A nanobody against a putative secreted protein from Donghicola

The target was a putative secreted protein from the bacterium Donghicola, and the sequence used may represent only one domain of it.

Target sequence: MRISSLLYPCLIGLLLGTPAHADEGVVEATKTTRKGMGWRVEVTVRHPDSGWDHYINYWIVETHAGDEIARRKLLHPHVNEQPFTRSLTSLTVPDGVHKVYIRLHCKRDGLSKTRYMVKLKK

The binder was a nanobody, a single antibody domain with three binding loops, CDR1 to CDR3. Its residues are numbered sequentially along the chain, not by an antibody scheme.

Starting nanobody: EVQLVESGGGLVQAGESLRLSCAASGSLYNPNFYGWYRQPPGKQREGVAAINSWYPTRYAESVKGRFAISKANAKNTVYLQMNSLRPEDTAVYYCKVGDFGDDYWGQGTQVTVSS

This is the structural model for those sequences.
Amino acid sequence: MRISSLLYPCLIGLLLGTPAHADEGVVEATKTTRKGMGWRVEVTVRHPDSGWDHYINYWIVETHAGDEIARRKLLHPHVNEQPFTRSLTSLTVPDGVHKVYIRLHCKRDGLSKTRYMVKLKK
Amino acid sequence: EVQLVESGGGLVQAGESLRLSCAASGSLYNPNFYGWYRQPPGKQREGVAAINSWYPTRYAESVKGRFAISKANAKNTVYLQMNSLRPEDTAVYYCKVGDFGDDYWGQGTQVTVSS
């Protein structure tokens, strides 16, 4: 007459409700391809887009120092297309730079605090 | 449809300067790359100069200090200032614009540098 272990499901559910994904979204994958003097950069994003008031409306590419060097506009919400992939062609980087960083921008919540490192393959 | 038109090419003497222009017709929505490439006679097309929106710029080693890329955002126009021209700079020069993930190329303009 001991225990059914139903004692834990609700509490774990609450802990999984932390809003980190809802606030920033995530970069699930990146791919780089050398293109002449620069790089094609593909970025796969997951975010609970729900409409024009709540979606990732661009992502940016930064140097390590935080200088924005490119921005990829996302022209509409992706409510039913998650995850989704978009790219920039021929990204130019400063001499000697082998890594760049992606940040997501949510129209409601602003620019993500999390940065996603992308290695630029030779 | 975006179309790029280069102009400013021609025949010049070694040591002289030319300024190339590339004007975009049609709508650019997310232009984040501008570049100049060239194809010398009998050779493959090679990169000359590139710029994202404003920063950074990159140059082929053979043109550093002599060429400068710039743009006028209000006119959707990119420029290549070419100083101290040499016979080996003789080529068809092409501009390239990256808008979102798509590349657009101009038709090319001939630059010929005689001794």

The site lay mainly on two stretches of the target, I69 to L75 and R86 to D95, with K35 and M37 alongside. It combined strands and loops, offering a basic patch at R71 to K73, nonpolar side chains such as I69 and P94, and an acidic group at D95. None of these nanobodies was made or assayed; all structures and binding effects are predictions. Each candidate carried one mutation in the nanobody and was compared with the current lead, the best design up to that point.

1. P56D was flagged for a large predicted loss of affinity. In CDR2, P56 had rested against target I69, T92, V93 and P94, whereas the aspartate variant could not be placed on the target with confidence. A charged group probably suited this largely nonpolar patch poorly, and the loop also gave up the rigidity of proline.

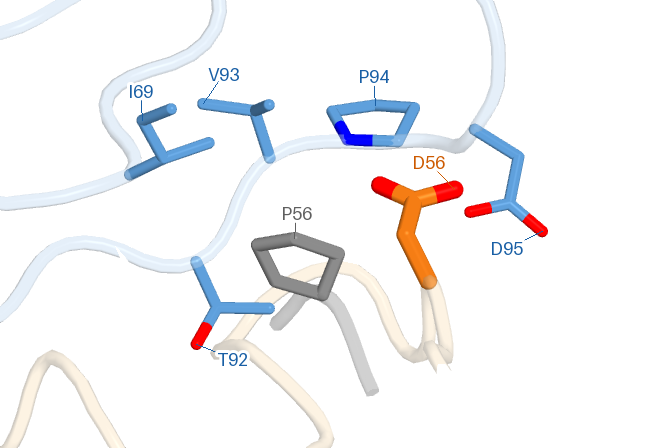
P56D beside target I69 and T92 to D95, with the old side chain gray, the new one orange and target residues blue, as in all the close-ups. Dashes in these pictures mark polar contacts in a single prediction; only those that persist from model to model count as bonds in the text.

2. Y29W was annotated as a predicted improvement in affinity over the current lead. This CDR1 residue made a backbone hydrogen bond to target K73 both before and after the mutation, so the contacts did not explain the gain. The candidate became the current lead, and W29 was carried forward.

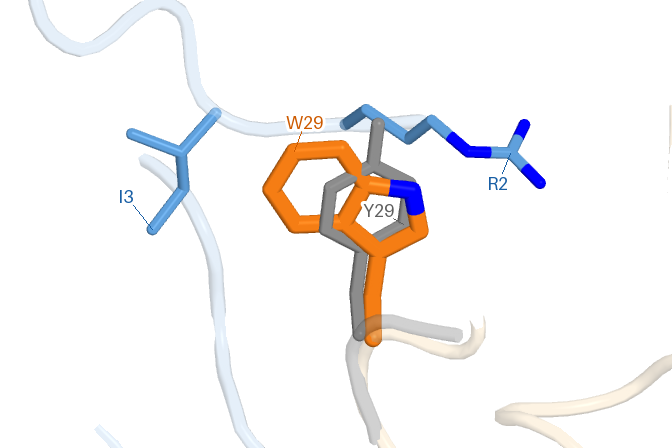
Y29W with target R2 and I3.

3. The Y59P variant was predicted to bind far worse. Y59, in CDR2, had only grazed target M37, yet with proline no reliable binding mode emerged. Proline lacks a backbone NH and restricts the chain, so it may have distorted the segment that presented the neighbouring binder residue R58.

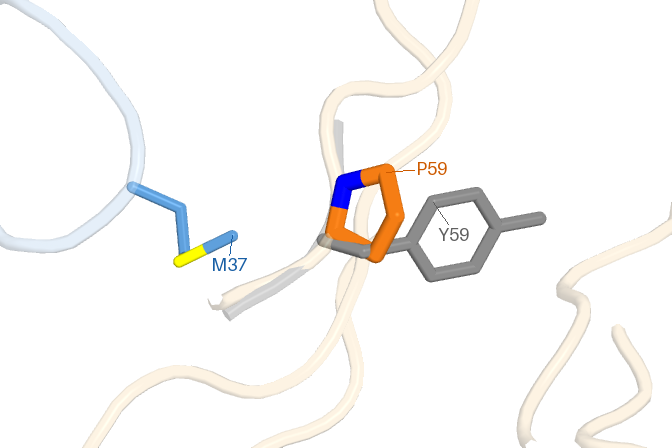
Y59P near target M37, with the variant overlaid on the earlier design's pose.

4. N30R counted as a heavy loser for predicted binding. N30, in CDR1, had hydrogen-bonded to the backbone of target R71 and K73 and lain against K73. The arginine variant gave no dependable model of the complex, plausibly because it brought a long, positive side chain to an already basic patch.

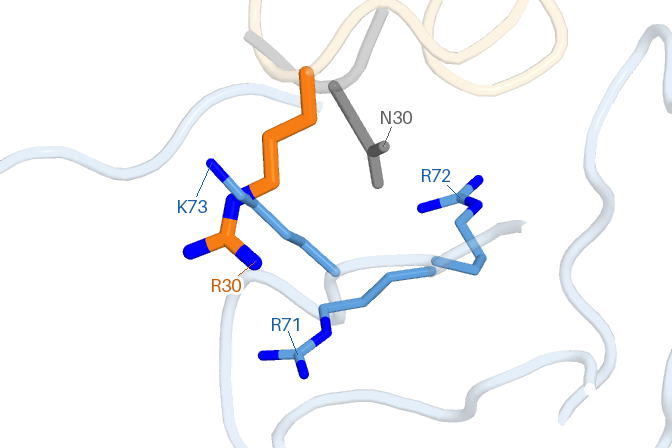
N30R by target R71, R72 and K73, superimposed on the earlier design's pose.

5. D103N drew a flag for a steep drop in predicted affinity. In CDR3, D103 had formed a salt bridge with target K35, while also hydrogen-bonding to and resting on T89. With asparagine, the placement of the nanobody became uncertain. Since the amide kept nearly the same shape, the missing negative charge was the likely cause.

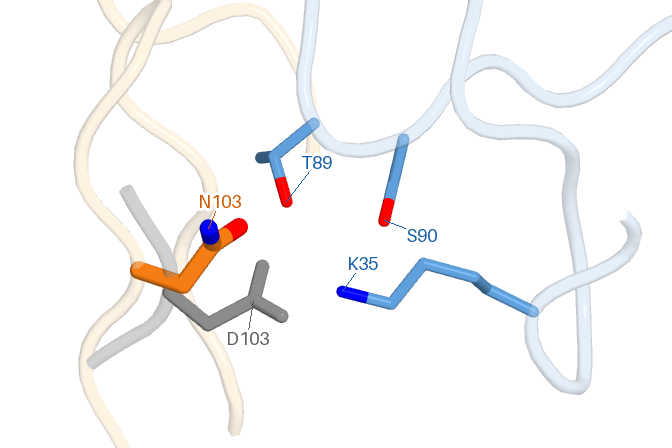
D103N with target K35, T89 and S90, shown on the earlier design's pose.

6. For Y55L, the computed affinity declined sharply from that of the current lead. Y55, in CDR2, had lain against target I69 and P94, and the leucine variant found no convincing fit. Nonpolar character alone was apparently insufficient; a broad aromatic ring may have covered this surface in a way that a shorter, branched chain could not.

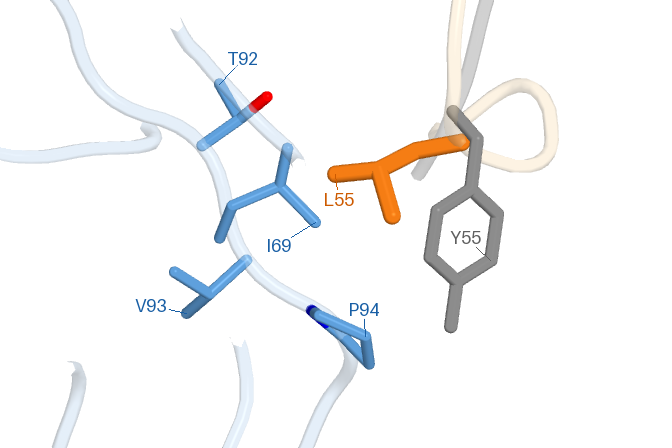
Y55L alongside target I69, T92, V93 and P94.

7. The N30Q variant was expected to bind about as well as the current lead. Glutamine stayed against target K73 but lost the hydrogen bonds to the R71 and K73 backbone, and binder W29 lost its own bond to K73. Elsewhere, binder F33 gained contact with target L91, binder A50 with target T92, and binder R58 with target M37. These gains may have offset the losses, and a neutral amide avoided the repulsion proposed for arginine. The lead kept N30.

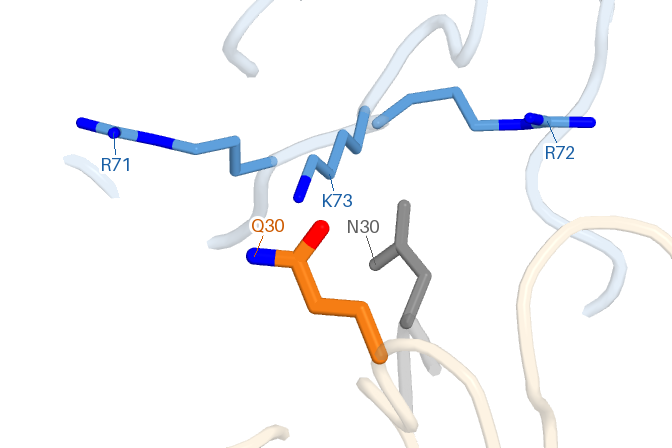
N30Q beside target R71, R72 and K73.

8. F33E came out well behind in predicted binding. The ring of F33, in CDR1, had sat against target S90, and the glutamate variant lacked a credible bound arrangement. Replacing that ring with a carboxylate probably removed useful packing and put a charge where it would be costly to shed water.

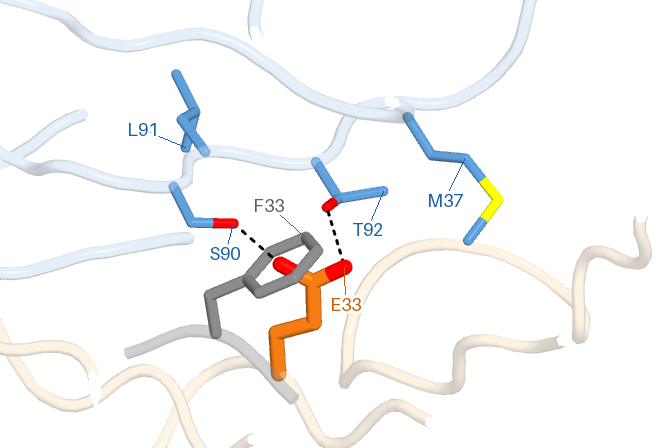
F33E with target M37, S90, L91 and T92.

9. F100P was flagged for a major loss of computed affinity. In CDR3, F100 had packed against target R72, K73 and L75, and its backbone had hydrogen-bonded to that of T89. No trustworthy complex was obtained with proline. The mutation removed the aromatic ring and constrained the main chain, so it may have disrupted both kinds of interaction.

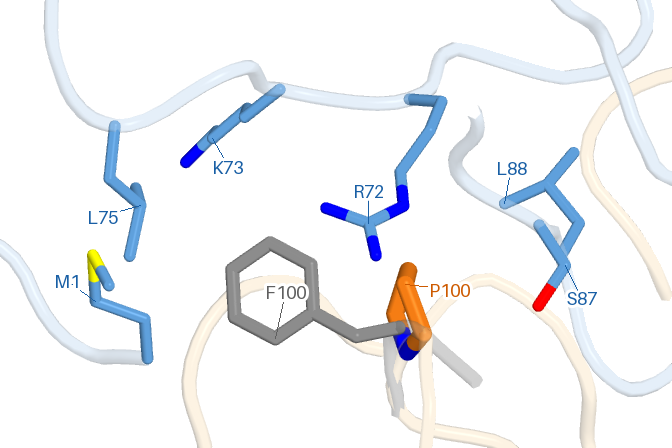
F100P laid onto the earlier design's pose, near target M1, R72, K73, L75, S87 and L88.

10. The annotation for R58W was a decline in predicted affinity. R58, in CDR2, had touched target T92 and formed a salt bridge with D95, although it lay near the like-charged target R34. Tryptophan packed on target M37 instead, and the surrounding contacts shifted. Binder F33 and T57 gained packing and a hydrogen bond, respectively, with target T92, and binder W54 met target I69. However, binder N52 lost its hydrogen bond and packing with T92, and binder P56 left I69. The bulky ring seemed to unsettle CDR2 while offering D95 no polar partner.

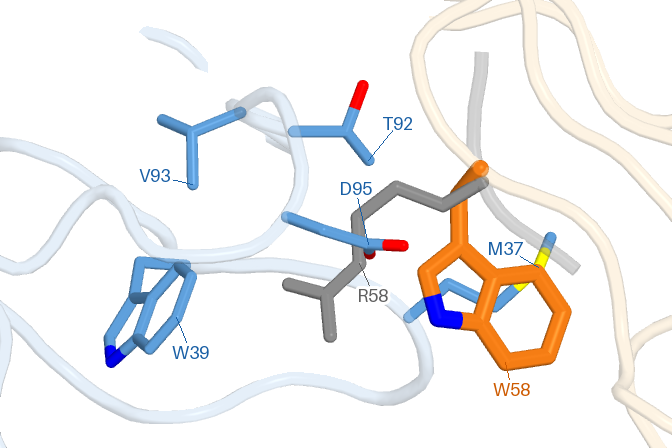
R58W among target M37, W39, T92, V93 and D95.

11. The P56S variant was modelled as a much weaker binder. The proline's fit against target I69 and T92 to P94 gave way to an uncertain placement of the nanobody. Serine is small and uncharged, so the charge of aspartate could not be the whole story at this position. Both results pointed to a need for proline's nonpolar ring, its hold on the loop, or both.

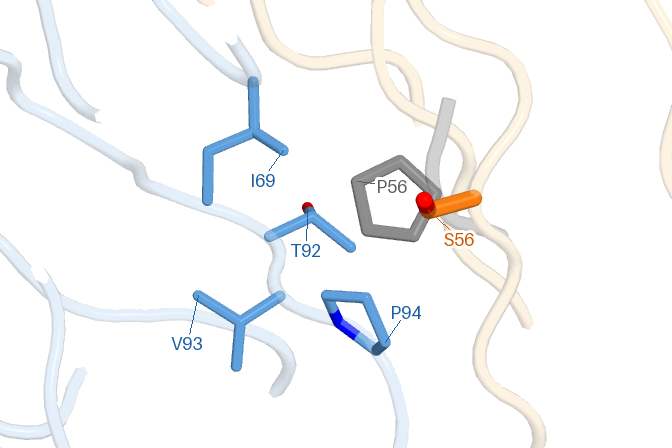
P56S against target I69, T92, V93 and P94.

12. D99K lost by a wide margin in predicted binding. D99, in CDR3, had made only glancing contact with target T89, yet the lysine variant could not be confidently positioned. The direct contacts did not account for this, although reversing a charge near a basic target surface could have been unfavorable.

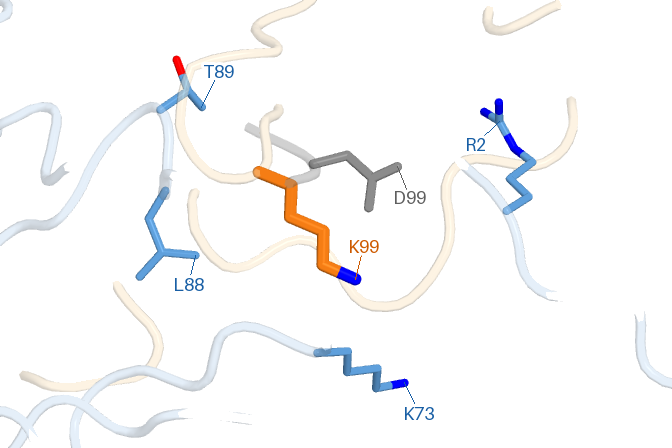
D99K with target R2, K73, L88 and T89, overlaid on the earlier design's pose.

13. D99G carried a flag for a large fall in expected affinity. Again the slight touch on target T89 was replaced by an unresolved binding mode. Glycine added no positive charge, which suggested that the aspartate itself contributed something, perhaps long-range attraction or support for the shape of CDR3.

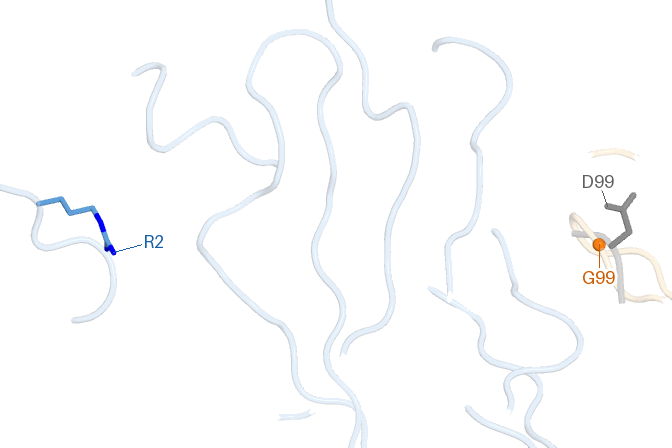
D99G with target R2.

14. For G101E, the computed affinity improved on that of the current lead. G101, in CDR3, had merely brushed target R72, S87 and T89. Glutamate formed a salt bridge with R72, lay against S87, and hydrogen-bonded to both its side chain and its backbone. Binder F33 also gained contact with target L91 and T92, as did binder A50 with T92. The carboxylate appeared to fill a vacant spot where a positive charge and hydrogen-bond donors were available. This candidate, bearing W29 and E101, became the current lead.

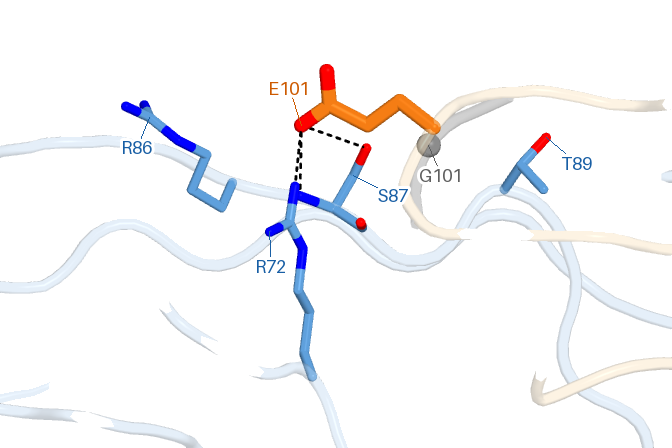
G101E beside target R72, R86, S87 and T89.

15. The I51T variant was predicted to bind much less well. At this CDR2 position, isoleucine and threonine alike only skimmed target T92, but binder F33 lost its packing against target M37, L91 and T92. The effect was probably indirect: a smaller, more polar residue may have weakened the nanobody's internal support for its binding loops.

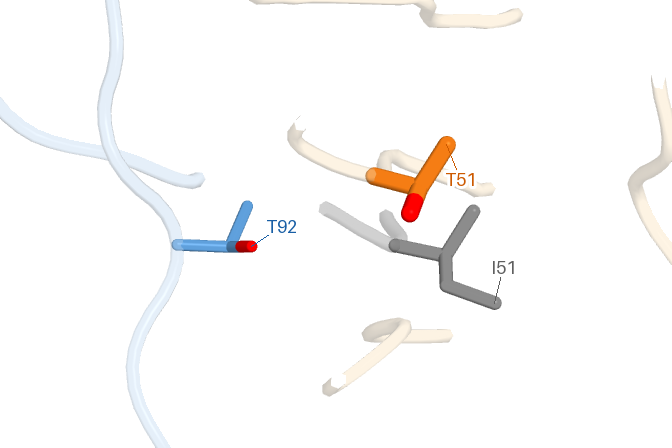
I51T near target T92.

16. D99S was a loser for predicted binding, though less severely than the earlier mutations at this position. Serine, like aspartate, scarcely reached target T89, so the contacts offered no explanation. A small polar side chain may have preserved part of the loop's organization without replacing the negative charge.

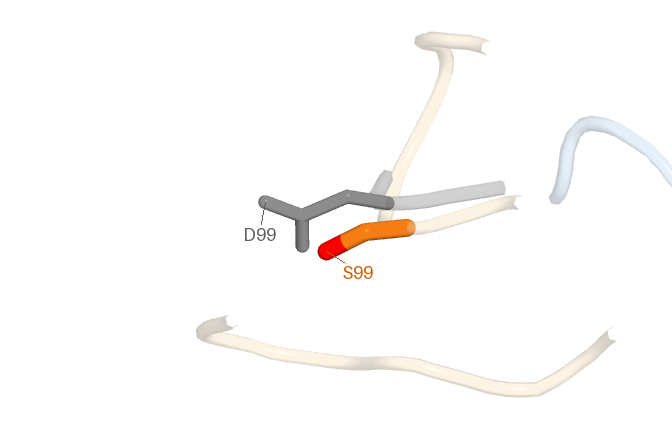
D99S, with no target residue close enough to be drawn.

17. R58N was flagged as making little difference to predicted affinity. In the current lead, R58 lay against target M37, hydrogen-bonded to the V93 backbone and formed a salt bridge with D95. Asparagine kept the bond to V93 and hydrogen-bonded to D95, although neither it nor binder F33 now packed on M37. Set beside the tryptophan result, this suggested that polar contact here mattered more than a full positive charge. The lead kept R58.

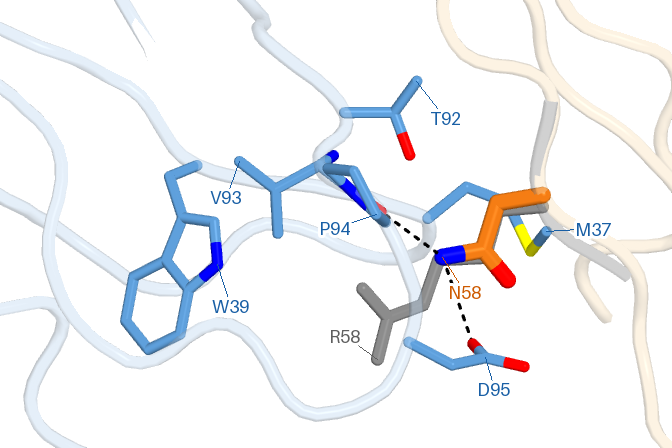
R58N with target M37, W39 and T92 to D95.

18. With I51P, the modelled affinity fell far below that of the current lead. I51 had only marginal contact with target T92, but the proline variant yielded no secure model of the complex. As with threonine, a structural role was the likeliest explanation, here compounded by proline's restriction of the backbone.

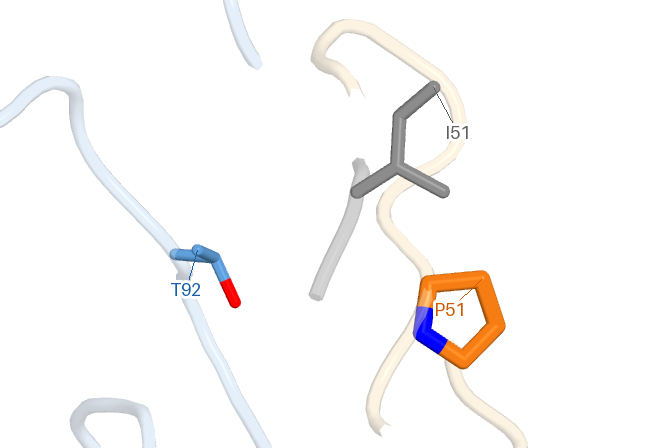
I51P near target T92.

19. The F100V variant was expected to bind worse. Valine kept the backbone hydrogen bond with target T89 and the packing on R72, but no longer reached K73 or L75. Binder W29 gained contact with target L75 while losing its bond to K73, and binder N30 lost its bonds to the target R71 and K73 backbone. The retained main-chain bond may explain why valine fared less badly than proline, while the larger ring seemed necessary to span the patch.

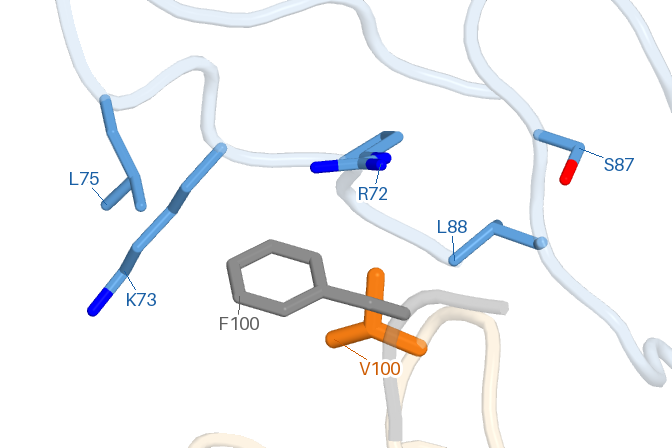
F100V against target R72, K73, L75, S87 and L88.

The best design overall was candidate 14, which combined Y29W and G101E. It was predicted to bind far better than the starting nanobody, and its interface was modelled with confidence.

Final nanobody: EVQLVESGGGLVQAGESLRLSCAASGSLWNPNFYGWYRQPPGKQREGVAAINSWYPTRYAESVKGRFAISKANAKNTVYLQMNSLRPEDTAVYYCKVGDFEDDYWGQGTQVTVSS

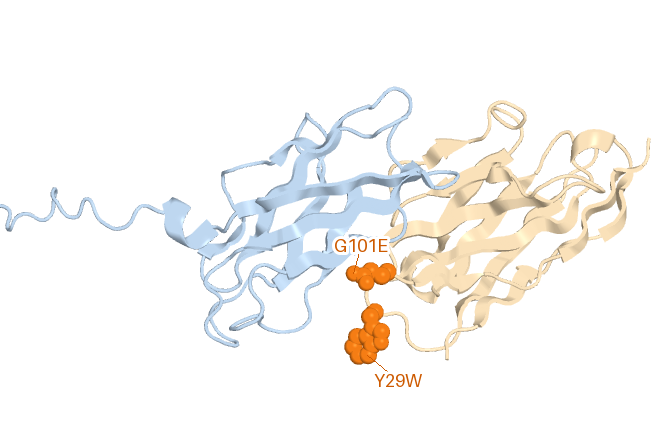
The whole final complex, with the target pale blue, the binder pale orange and the side chains that differ from the start as orange spheres.

For this target, the predictions favored an acidic CDR3 with a large aromatic residue. Binder E101 paired with target R72 and S87, binder D103 paired with target K35, and binder F100 spanned target R72, K73 and L75 while bonding to the T89 backbone. Aspartate was also preferred at binder position 99, despite making little direct contact.

In CDR2, the models favored Y55 and P56 over the nonpolar patch around target I69, and a hydrogen-bonding residue at position 58, arginine or asparagine, facing target V93 and D95. In CDR1, they favored F33 against target S90 to T92, a neutral amide at position 30, and tryptophan over tyrosine at position 29. Binder N32, N52, K64 and K96 also made polar contacts, but were never varied.

The predictions argued against adding positive charge at binder positions 30 and 99, removing the acids of CDR3, replacing the aromatic rings at 33, 55 and 100 with smaller or charged groups, and putting a bulky ring at 58. They also favored keeping the proline at 56 without introducing one at 51, 59 or 100, and preserving I51, which appeared to support the interface from behind.